Designing an antibody against a bacterial ascorbate transporter domain

The surface this antibody covers is made mostly of loops, bordered by short stretches of helix and strand. It mixes small hydrophobic side chains with a tyrosine, asparagines and acidic groups. It belongs to a domain from the bacterial PTS system ascorbate-specific transporter subunits IICB, and the binder is an Fv, the paired variable domains of a heavy and a light chain. All structures and binding effects here come from calculation, not experiment.

Target sequence: MVNVLCVCAVGVGSSLMLKMNAEKVLQSKGFEVHAENTNVTGAGGMSCDILVTTPDVYGNIRNCTAKHVILMENMVSKRELDEKISAIVGEL

Starting antibody: VH: EVQLVESGGGLVQPGGSLRLSCAASGYDFSRFPINWVRQAPGKGLEWVGWILADPPGATYAADFKRRFTFSLDTSKSTAYLQMNSLRAEDTAVYYCAKPADSDGDSVLGLAVWGQGTLVTVSS VL: DIQMTQSPSSLSASVGDRVTITCSASQDISSFLNWYQQKPGKAPKVLIYFASNLESGVPSRFSGSGSGTDFTLTISSLQPEDFATYYCQQSLSSPRTFGQGTKVEIK

A model of the two together, with the target as the first chain:
Amino acid sequence: MVNVLCVCAVGVGSSLMLKMNAEKVLQSKGFEVHAENTNVTGAGGMSCDILVTTPDVYGNIRNCTAKHVILMENMVSKRELDEKISAIVGEL
Amino acid sequence: EVQLVESGGGLVQPGGSLRLSCAASGYDFSRFPINWVRQAPGKGLEWVGWILADPPGATYAADFKRRFTFSLDTSKSTAYLQMNSLRAEDTAVYYCAKPADSDGDSVLGLAVWGQGTLVTVSS
Amino acid sequence: DIQMTQSPSSLSASVGDRVTITCSASQDISSFLNWYQQKPGKAPKVLIYFASNLESGVPSRFSGSGSGTDFTLTISSLQPEDFATYYCQQSLSSPRTFGQGTKVEIK
């Protein structure tokens, strides 16, 4: 079970897009996935295997413990997320 | 108080090099990206890129990838912009900027800016 | 790259006027759009983030609207201190592109 936390600043829509893409990508690689989406405030104090967020948001996510952090340059790009997840799959 | 202060601008000949500094204070430097934005005289704003210490990463706008390099000295809370092979069109005020250090609000805008440092590239 | 186009490039208006500036994105950016004000010789200052949220300390006469590709900055009653250039900027993806700017002059 790979736990994924997806965080965008204010809107839940883009966090949901990140969540859906992360689920699809990890499932396609043979993993059992539990993904959640939340905002910056809701991510505080949580822990996960992978945190997916953006450079703009990351510094304000406080007390989140993640084994891996993925910073997205384009929040809606499944291809970018696939590439960045592929770079860490050997460690999951 | 959160502050960013640029320095290192000046006059340089075409083909030359220059290193700009962005001294940061008042926040956890390693956790927030430093964005570089420039503005040619009388022109608009142009995003150059960003750099982050933790996790380490940097992204450059395509026009700058080959000639500009970002670096950090986290012990001094300072970001650097190394500019090489400078051209007349690189003449601009160079700003560093960062997202807000949130007190529970959104952080999508560049809320903290330095005063800028002028780079002039001319013969 | 996502292109941001502002209209108009400049305008003149009187104190008290309602001013509207538009910004169009070359592709859907949802609400990932920010507005900045820049006065001569100064660094830009963020006014609006995420299309419609007013930054702390910004007067309530400023407002933003829109989503997708078309966005608007409105100044409901122009004041002398609003003489500036205004920029939109998308923050959905890198490179984080700016509009070309709209210069607002007080008549």

Residues are numbered sequentially along each chain, not by an antibody numbering scheme. Antibody residues are marked heavy or light. Each step mutates the working design, the best one so far, and is compared with it.

The first step puts methionine in place of heavy Ala100, alanine in place of light Ser93 and arginine in place of light Ser94. Heavy Ala100 hydrogen-bonds through its backbone to target Asn60, light Ser93 rests on target Asn74, and light Ser94 hydrogen-bonds to target Glu73. The variant comes out far behind in the prediction and is dropped. It has no reliable pose, so the cause is uncertain, though arginine may be too long for a serine's close fit.

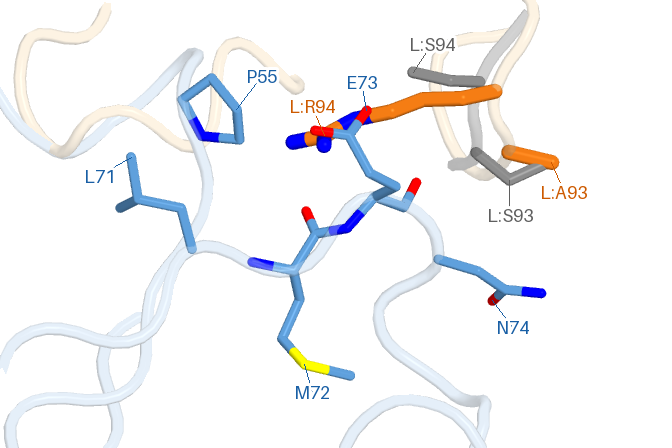
Arginine for light Ser94 and alanine for light Ser93, laid onto the earlier pose near target Glu73 and Asn74, with old side chains gray, new ones orange and target residues blue. Here and below, any dashes link polar atoms that lie close in one sampled model; a bond that most other predictions lack is treated as absent in the text.

Next comes alanine in place of heavy Gly57, which has no steady contact with the target. Predicted binding is about the same, so glycine stays. The added methyl group only grazes target Leu71, probably too lightly to matter.

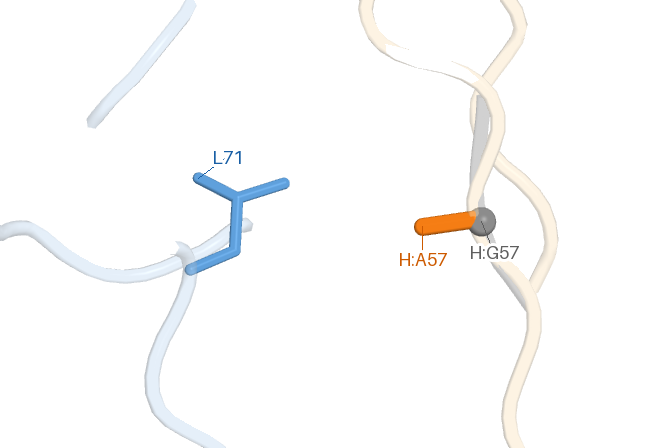
Alanine in place of heavy Gly57, beside target Leu71.

The third step tries histidine in place of heavy Phe32, whose ring lies against target Gly59 and Asn60. The two designs come out level in the prediction, and the mutation is not kept. Histidine packs on target Gly59 and hydrogen-bonds to its backbone, but gives up the packing on Asn60, while light Phe50 loses target Gly11. Gains and losses may simply cancel.

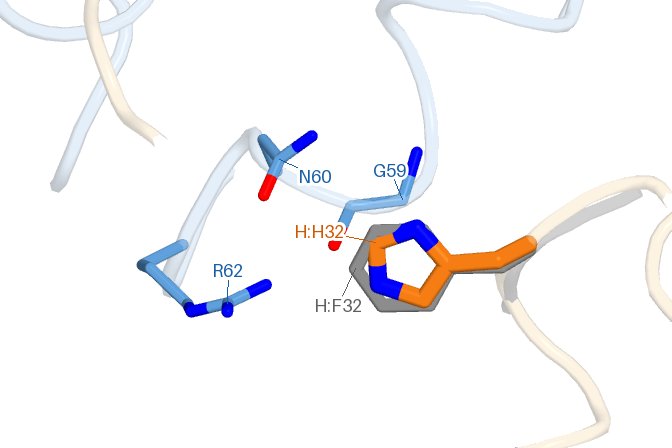
Histidine in place of heavy Phe32, with target Gly59, Asn60 and Arg62.

Three heavy-chain mutations follow: glutamate in place of Asp54, serine in place of Gly104 and proline in place of Asp105. The first two old residues brush target Tyr58 and Thr41 respectively, and the third holds no steady contact. The set is predicted to stabilize the complex and becomes the working design.

Heavy Pro105 now packs on target Ala9 and Val10, while heavy Glu54 and Ser104 make only glancing contacts. Heavy Pro33 and Trp50 gain packing on target Asp56, though some packing elsewhere is lost and heavy Arg31 approaches the like-charged target Arg62. A nonpolar ring plausibly suits the alanine and valine better than a carboxylate, and may stiffen the antibody loop, but the three mutations share the credit.

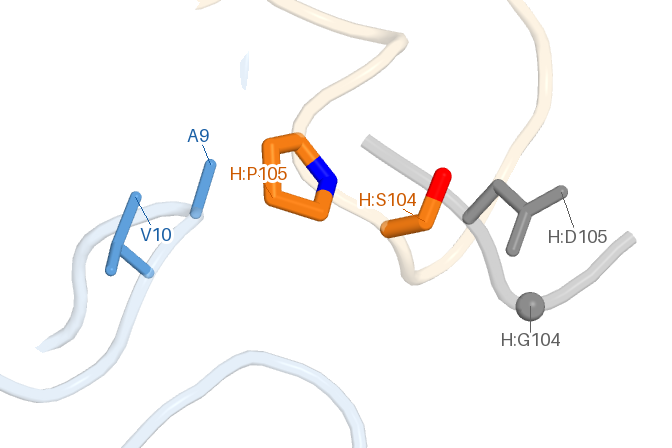
Proline for heavy Asp105 and serine for heavy Gly104 near target Ala9 and Val10, with the old binder laid onto the new pose.

Step five uses glutamine in place of heavy Pro33, serine in place of heavy Glu54 and tyrosine in place of light Phe50. The proline sits against target Pro55 and Asp56, the glutamate skims target Tyr58, and the phenylalanine covers target Val10. The result is a much poorer predicted binder and is discarded. No dependable pose emerges. Losing the compact proline could disturb both packing and loop shape, although that is a guess.

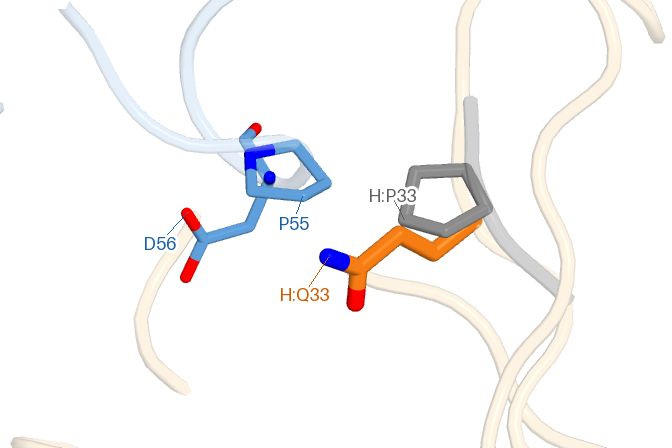
Glutamine in place of heavy Pro33, laid onto the earlier pose by target Pro55 and Asp56.

Then come phenylalanine in place of heavy Leu108, which packs on target Ala9, and glycine in place of light Ser93, which meets target Asn74. The pair is expected to hurt badly and is left behind. The model cannot place this variant with confidence. The rigid ring may not fit where leucine does, or glycine may loosen the light-chain loop.

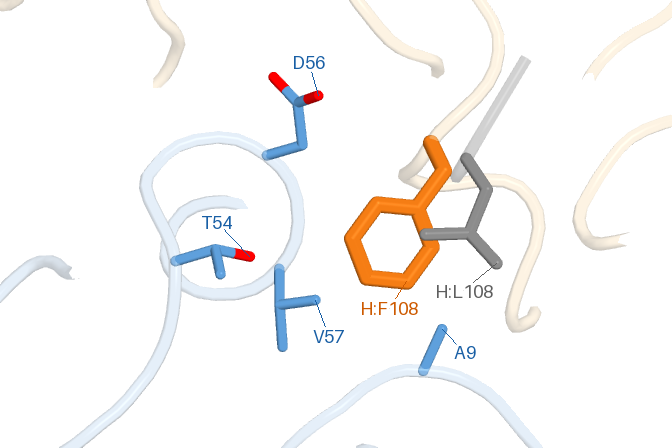
Phenylalanine in place of heavy Leu108, among target Ala9, Thr54, Asp56 and Val57.

The seventh step has asparagine in place of heavy Ala100, whose backbone bonds to target Asn60, and valine in place of light Phe50, the cover for target Val10. The prediction hardly moves, and the working design is unchanged. Both contacts survive, and light Phe32 picks up target Cys8. A backbone bond needs no particular side chain, and valine still offers a hydrophobic surface, which may explain the tolerance.

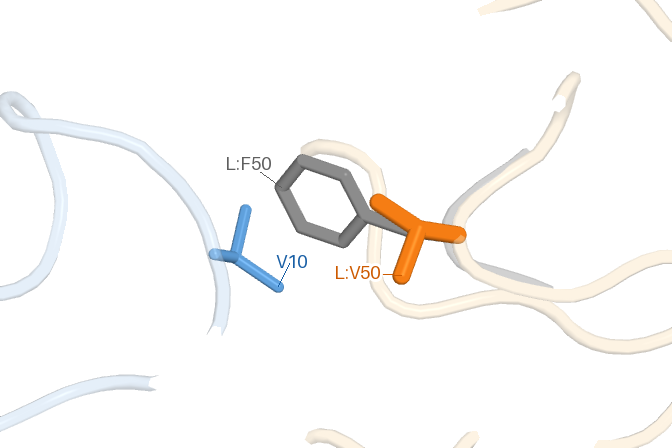
Valine in place of light Phe50, next to target Val10.

Step eight combines glutamine in place of heavy Phe32 with proline in place of heavy Val107. The phenylalanine packs on target Gly59 and Asn60, and the valine lightly touches target Ala9, Asp56, Val57 and Asn60. This is predicted to destabilize the complex and is not adopted. Glutamine swaps the ring's packing for a hydrogen bond to target Asn60, and proline remains a marginal contact. Heavy Asp103 also loses its hold on target Val40 and Thr41, suggesting that the proline may reshape the loop they share.

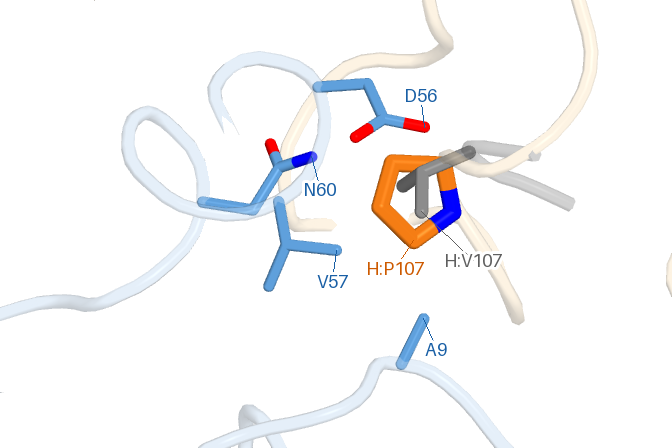
Proline in place of heavy Val107, with target Ala9, Asp56, Val57 and Asn60.

Histidine in place of heavy Phe32 returns, now alongside the mutations from step four, with the old ring still on target Gly59 and Asn60. This time it comes out ahead in the prediction and joins the working design. Histidine packs only on target Gly59, and heavy Ala100 loses its backbone bond to target Asn60, so the contacts do not explain the gain. The contrast with step three suggests that a mutation's value can depend on the rest of the antibody.

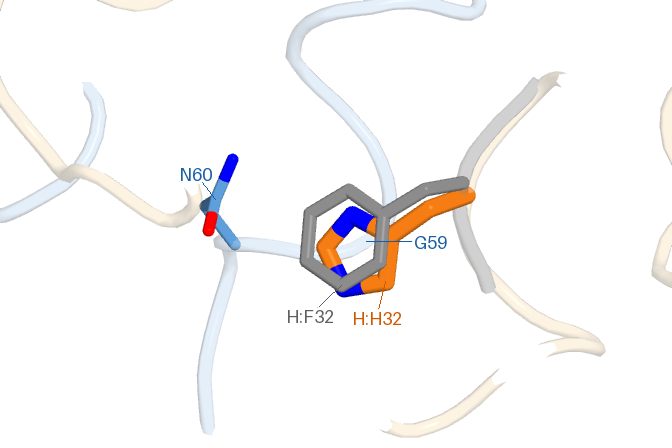
Histidine in place of heavy Phe32, beside target Gly59 and Asn60.

The tenth step brings serine in place of heavy Gly109, which makes no lasting target contact, and arginine in place of light Ser91, which just reaches target Met75. The variant is a better predicted binder, and both mutations are carried forward.

Light Arg91 forms a salt bridge with target Asp56, which already pairs with light Arg96. Heavy Ser109 still has no steady contact. Heavy Val107 gains target Val57, while heavy Trp50 and Leu52 shed some packing and light Ser94 loses its backbone bond to target Glu73. Extra positive charge by the aspartate is an appealing explanation, but the arginine is never tested alone.

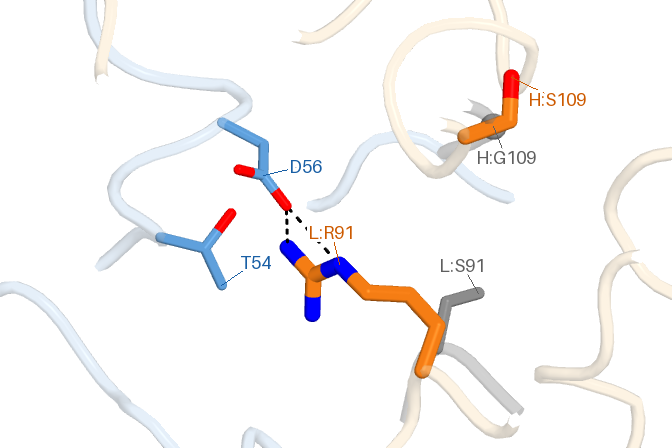
Arginine for light Ser91 and serine for heavy Gly109, with target Thr54 and Asp56.

Two reversions follow: phenylalanine in place of heavy His32, which rests on target Gly59, and aspartate in place of heavy Glu54, which grazes target Tyr58. Together they are expected to hurt, so neither is kept. Phenylalanine regains target Asn60 and aspartate stays peripheral, but heavy Arg31 loses its packing and hydrogen bond at target Gly59. In this setting histidine may let its neighbor sit better, which would agree with step nine.

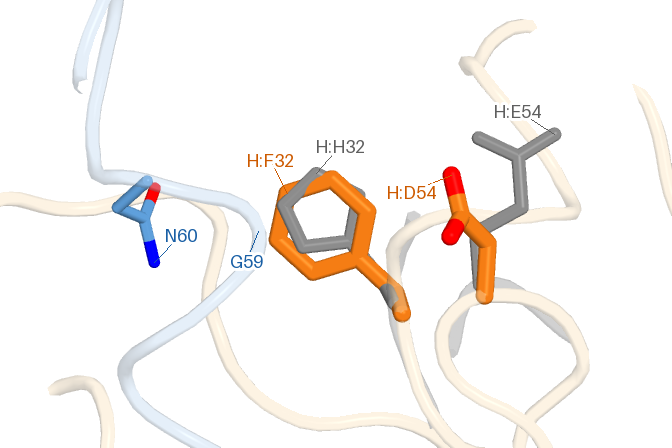
Phenylalanine for heavy His32 and aspartate for heavy Glu54, with target Gly59 and Asn60.

Step twelve places threonine in place of heavy Asp101, by now only in faint contact with target Asn60. It makes no real difference to predicted binding, and aspartate remains. Threonine touches the same residue just as faintly, so the charge seems to contribute little here.

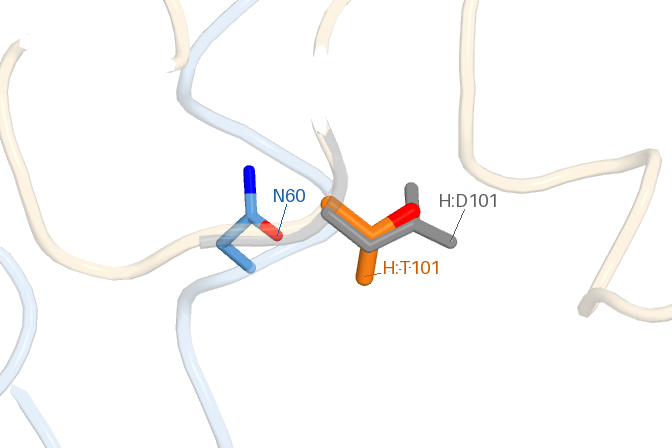
Threonine in place of heavy Asp101, near target Asn60.

The next step takes arginine in place of heavy Pro55, aspartate in place of heavy Thr59 and arginine in place of light Ser94. The proline packs on target Tyr58 and Leu71, and the threonine and serine both hydrogen-bond to target Glu73. In the prediction this falls far behind, and it is set aside.

Heavy Arg55 lies on target Tyr58 and Val69. Both mutated hydroxyl positions lose their bonds to target Glu73, and heavy Asp59 brings a negative charge close to it. Light Arg96 switches its salt bridge from target Asp56 to Glu73, heavy Arg31 leaves target Gly59, and heavy Asp101 pairs with target Arg62. The new salt bridges apparently cannot make up for the repulsion and lost bonds.

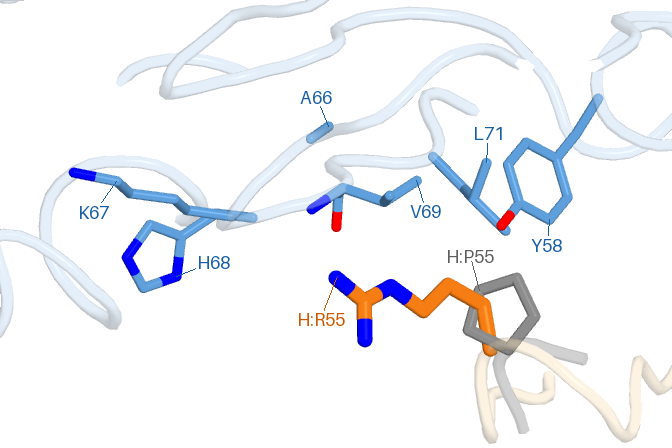
Arginine in place of heavy Pro55, with target Tyr58, Val69 and Leu71 among the surrounding residues.

Alanine in place of heavy Gly57 is tried on the current background, where the glycine still has no regular partner. The predicted effect is again neutral, and glycine is retained. As before, alanine scarcely reaches target Leu71, suggesting spare room but little to gain from a methyl group.

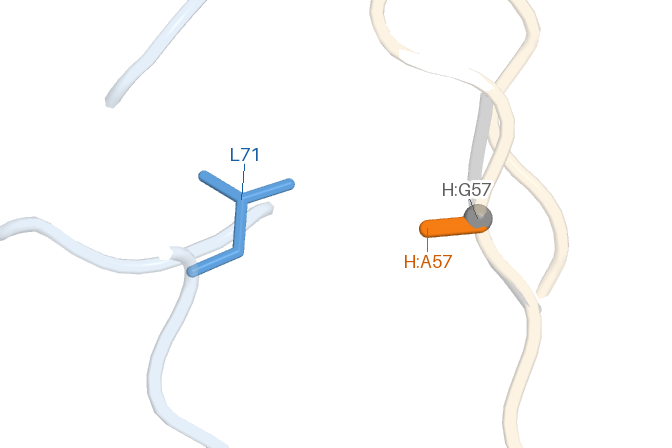
Alanine in place of heavy Gly57, with target Leu71.

Step fifteen changes the light chain, with aspartate in place of Leu92, glutamate in place of Ser94 and tyrosine in place of Arg96. The leucine skims target Glu73 through Val76, the serine bonds to target Glu73, and the arginine pairs with target Asp56. The combination is predicted to destabilize the complex severely and goes no further. There is no trustworthy pose to inspect, but adding acids and removing a positive charge probably suits this acidic patch poorly.

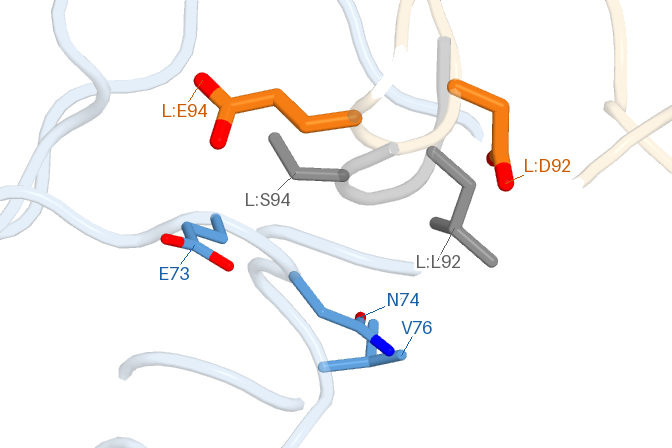
Glutamate for light Ser94 and aspartate for light Leu92, near target Glu73, Asn74 and Val76.

Another step introduces tyrosine in place of heavy Thr59, lysine in place of light Ser93 and arginine in place of light Ser94. The old residues contact target Glu73, Asn74 and Glu73 respectively. This is a far poorer predicted binder, and the working design stands. Its pose is unresolved. All three replacements are much larger, so crowding may outweigh any attraction to the glutamate.

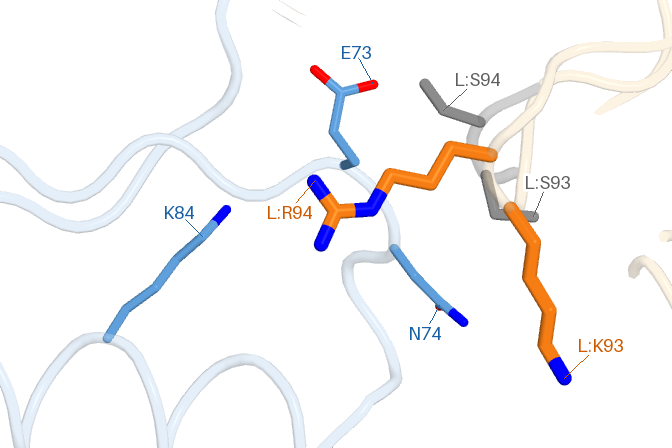
Lysine for light Ser93 and arginine for light Ser94, with target Glu73, Asn74 and Lys84.

Step seventeen tests tryptophan in place of heavy Val107, isoleucine in place of light Leu92 and asparagine in place of light Ser94. The valine packs on target Asp56 and Val57, the leucine brushes target Glu73 through Val76, and the serine bonds to target Glu73. The mutations are expected to hurt a great deal and are rejected.

Locally they look reasonable. Tryptophan reaches target Ala9, Val40 and Asn60, isoleucine packs on target Val76 and makes a backbone bond to target Met75, and asparagine keeps hydrogen bonding to target Glu73. However, heavy Trp50 loses target Glu73 and heavy Asp103 loses its packing on target Val40. The added bulk may win contacts by displacing more useful ones.

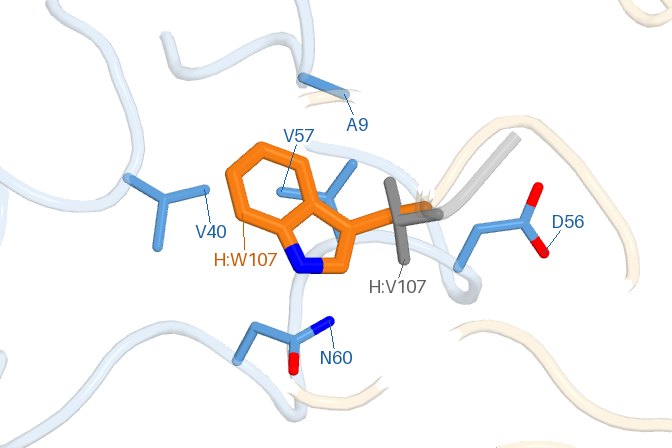
Tryptophan in place of heavy Val107, among target Ala9, Val40, Asp56, Val57 and Asn60.

In the heavy chain, the next mutations are lysine in place of Arg31, glycine in place of Thr59 and methionine in place of Ser102. The arginine hydrogen-bonds to the backbone of target Gly59 and Ile61, the threonine to target Glu73, and the serine's backbone to target Asn60. The variant trails by a wide margin in the prediction and is not kept. Methionine preserves the backbone bond, but lysine retains only a backbone-to-backbone bond with target Gly59, and glycine hardly meets target Glu73. Losing the guanidinium and hydroxyl groups is the likely cost.

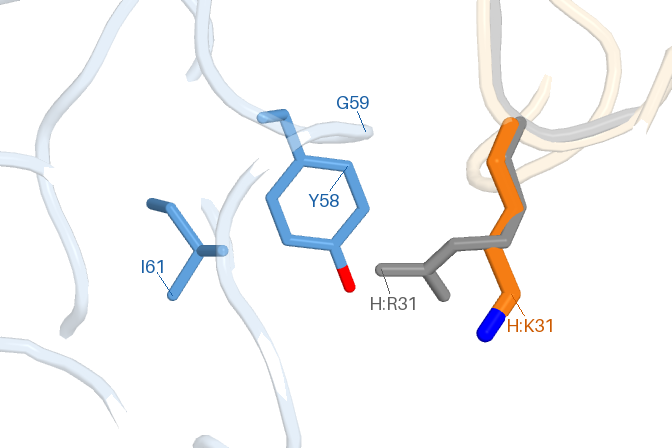
Lysine in place of heavy Arg31, by target Tyr58, Gly59 and Ile61.

The best design overall is the one from step ten, carrying heavy His32, Glu54, Ser104, Pro105 and Ser109 with light Arg91. It comes out far ahead of the start in the prediction, although its modelled interface is only moderately confident.

Final antibody: VH: EVQLVESGGGLVQPGGSLRLSCAASGYDFSRHPINWVRQAPGKGLEWVGWILAEPPGATYAADFKRRFTFSLDTSKSTAYLQMNSLRAEDTAVYYCAKPADSDSPSVLSLAVWGQGTLVTVSS VL: DIQMTQSPSSLSASVGDRVTITCSASQDISSFLNWYQQKPGKAPKVLIYFASNLESGVPSRFSGSGSGTDFTLTISSLQPEDFATYYCQQRLSSPRTFGQGTKVEIK

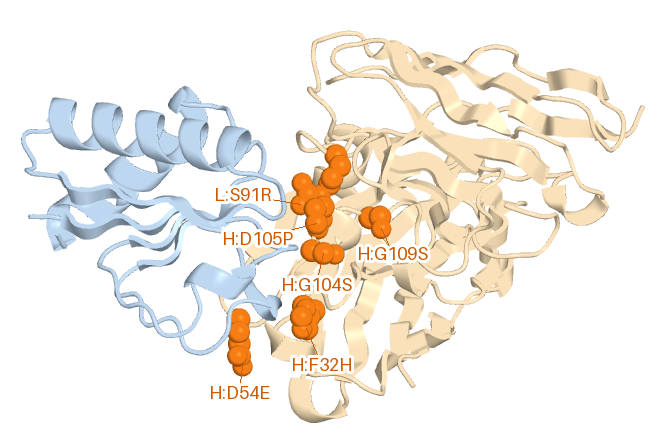
The whole final complex, with the target pale blue, the antibody pale orange and side chains that differ from the start as orange spheres.

The predictions favor treating the target's two central acids differently. Target Asp56 takes positive charge from light Arg91 and Arg96, with heavy Pro33, Pro99 and Val107 packed around it. Target Glu73 takes neutral hydrogen-bond donors, namely heavy Trp50, heavy Thr59 and light Ser94, with the small light Ser93 alongside on target Asn74. Every variant altering that threonine or either serine is predicted to bind far worse, though each carries other mutations too.

The modelled interface also favors nonpolar cover for target Ala9 and Val10, supplied by heavy Pro105 and Leu108 and light Phe32 and Phe50, and for target Tyr58 and Leu71, supplied by heavy Pro55. Along target Gly59 to Ile61, it favors arginine at heavy 31 for bonding to the backbone and, in the later designs, histidine at heavy 32. Heavy Ser102 and Asp103 complete that edge at target Asn60 and Thr41. The predictions argue against acids near target Asp56 and Glu73, long side chains at light 93 and 94, and large aromatic rings at heavy 107 and 108, with the caution that these lessons come from combined mutations.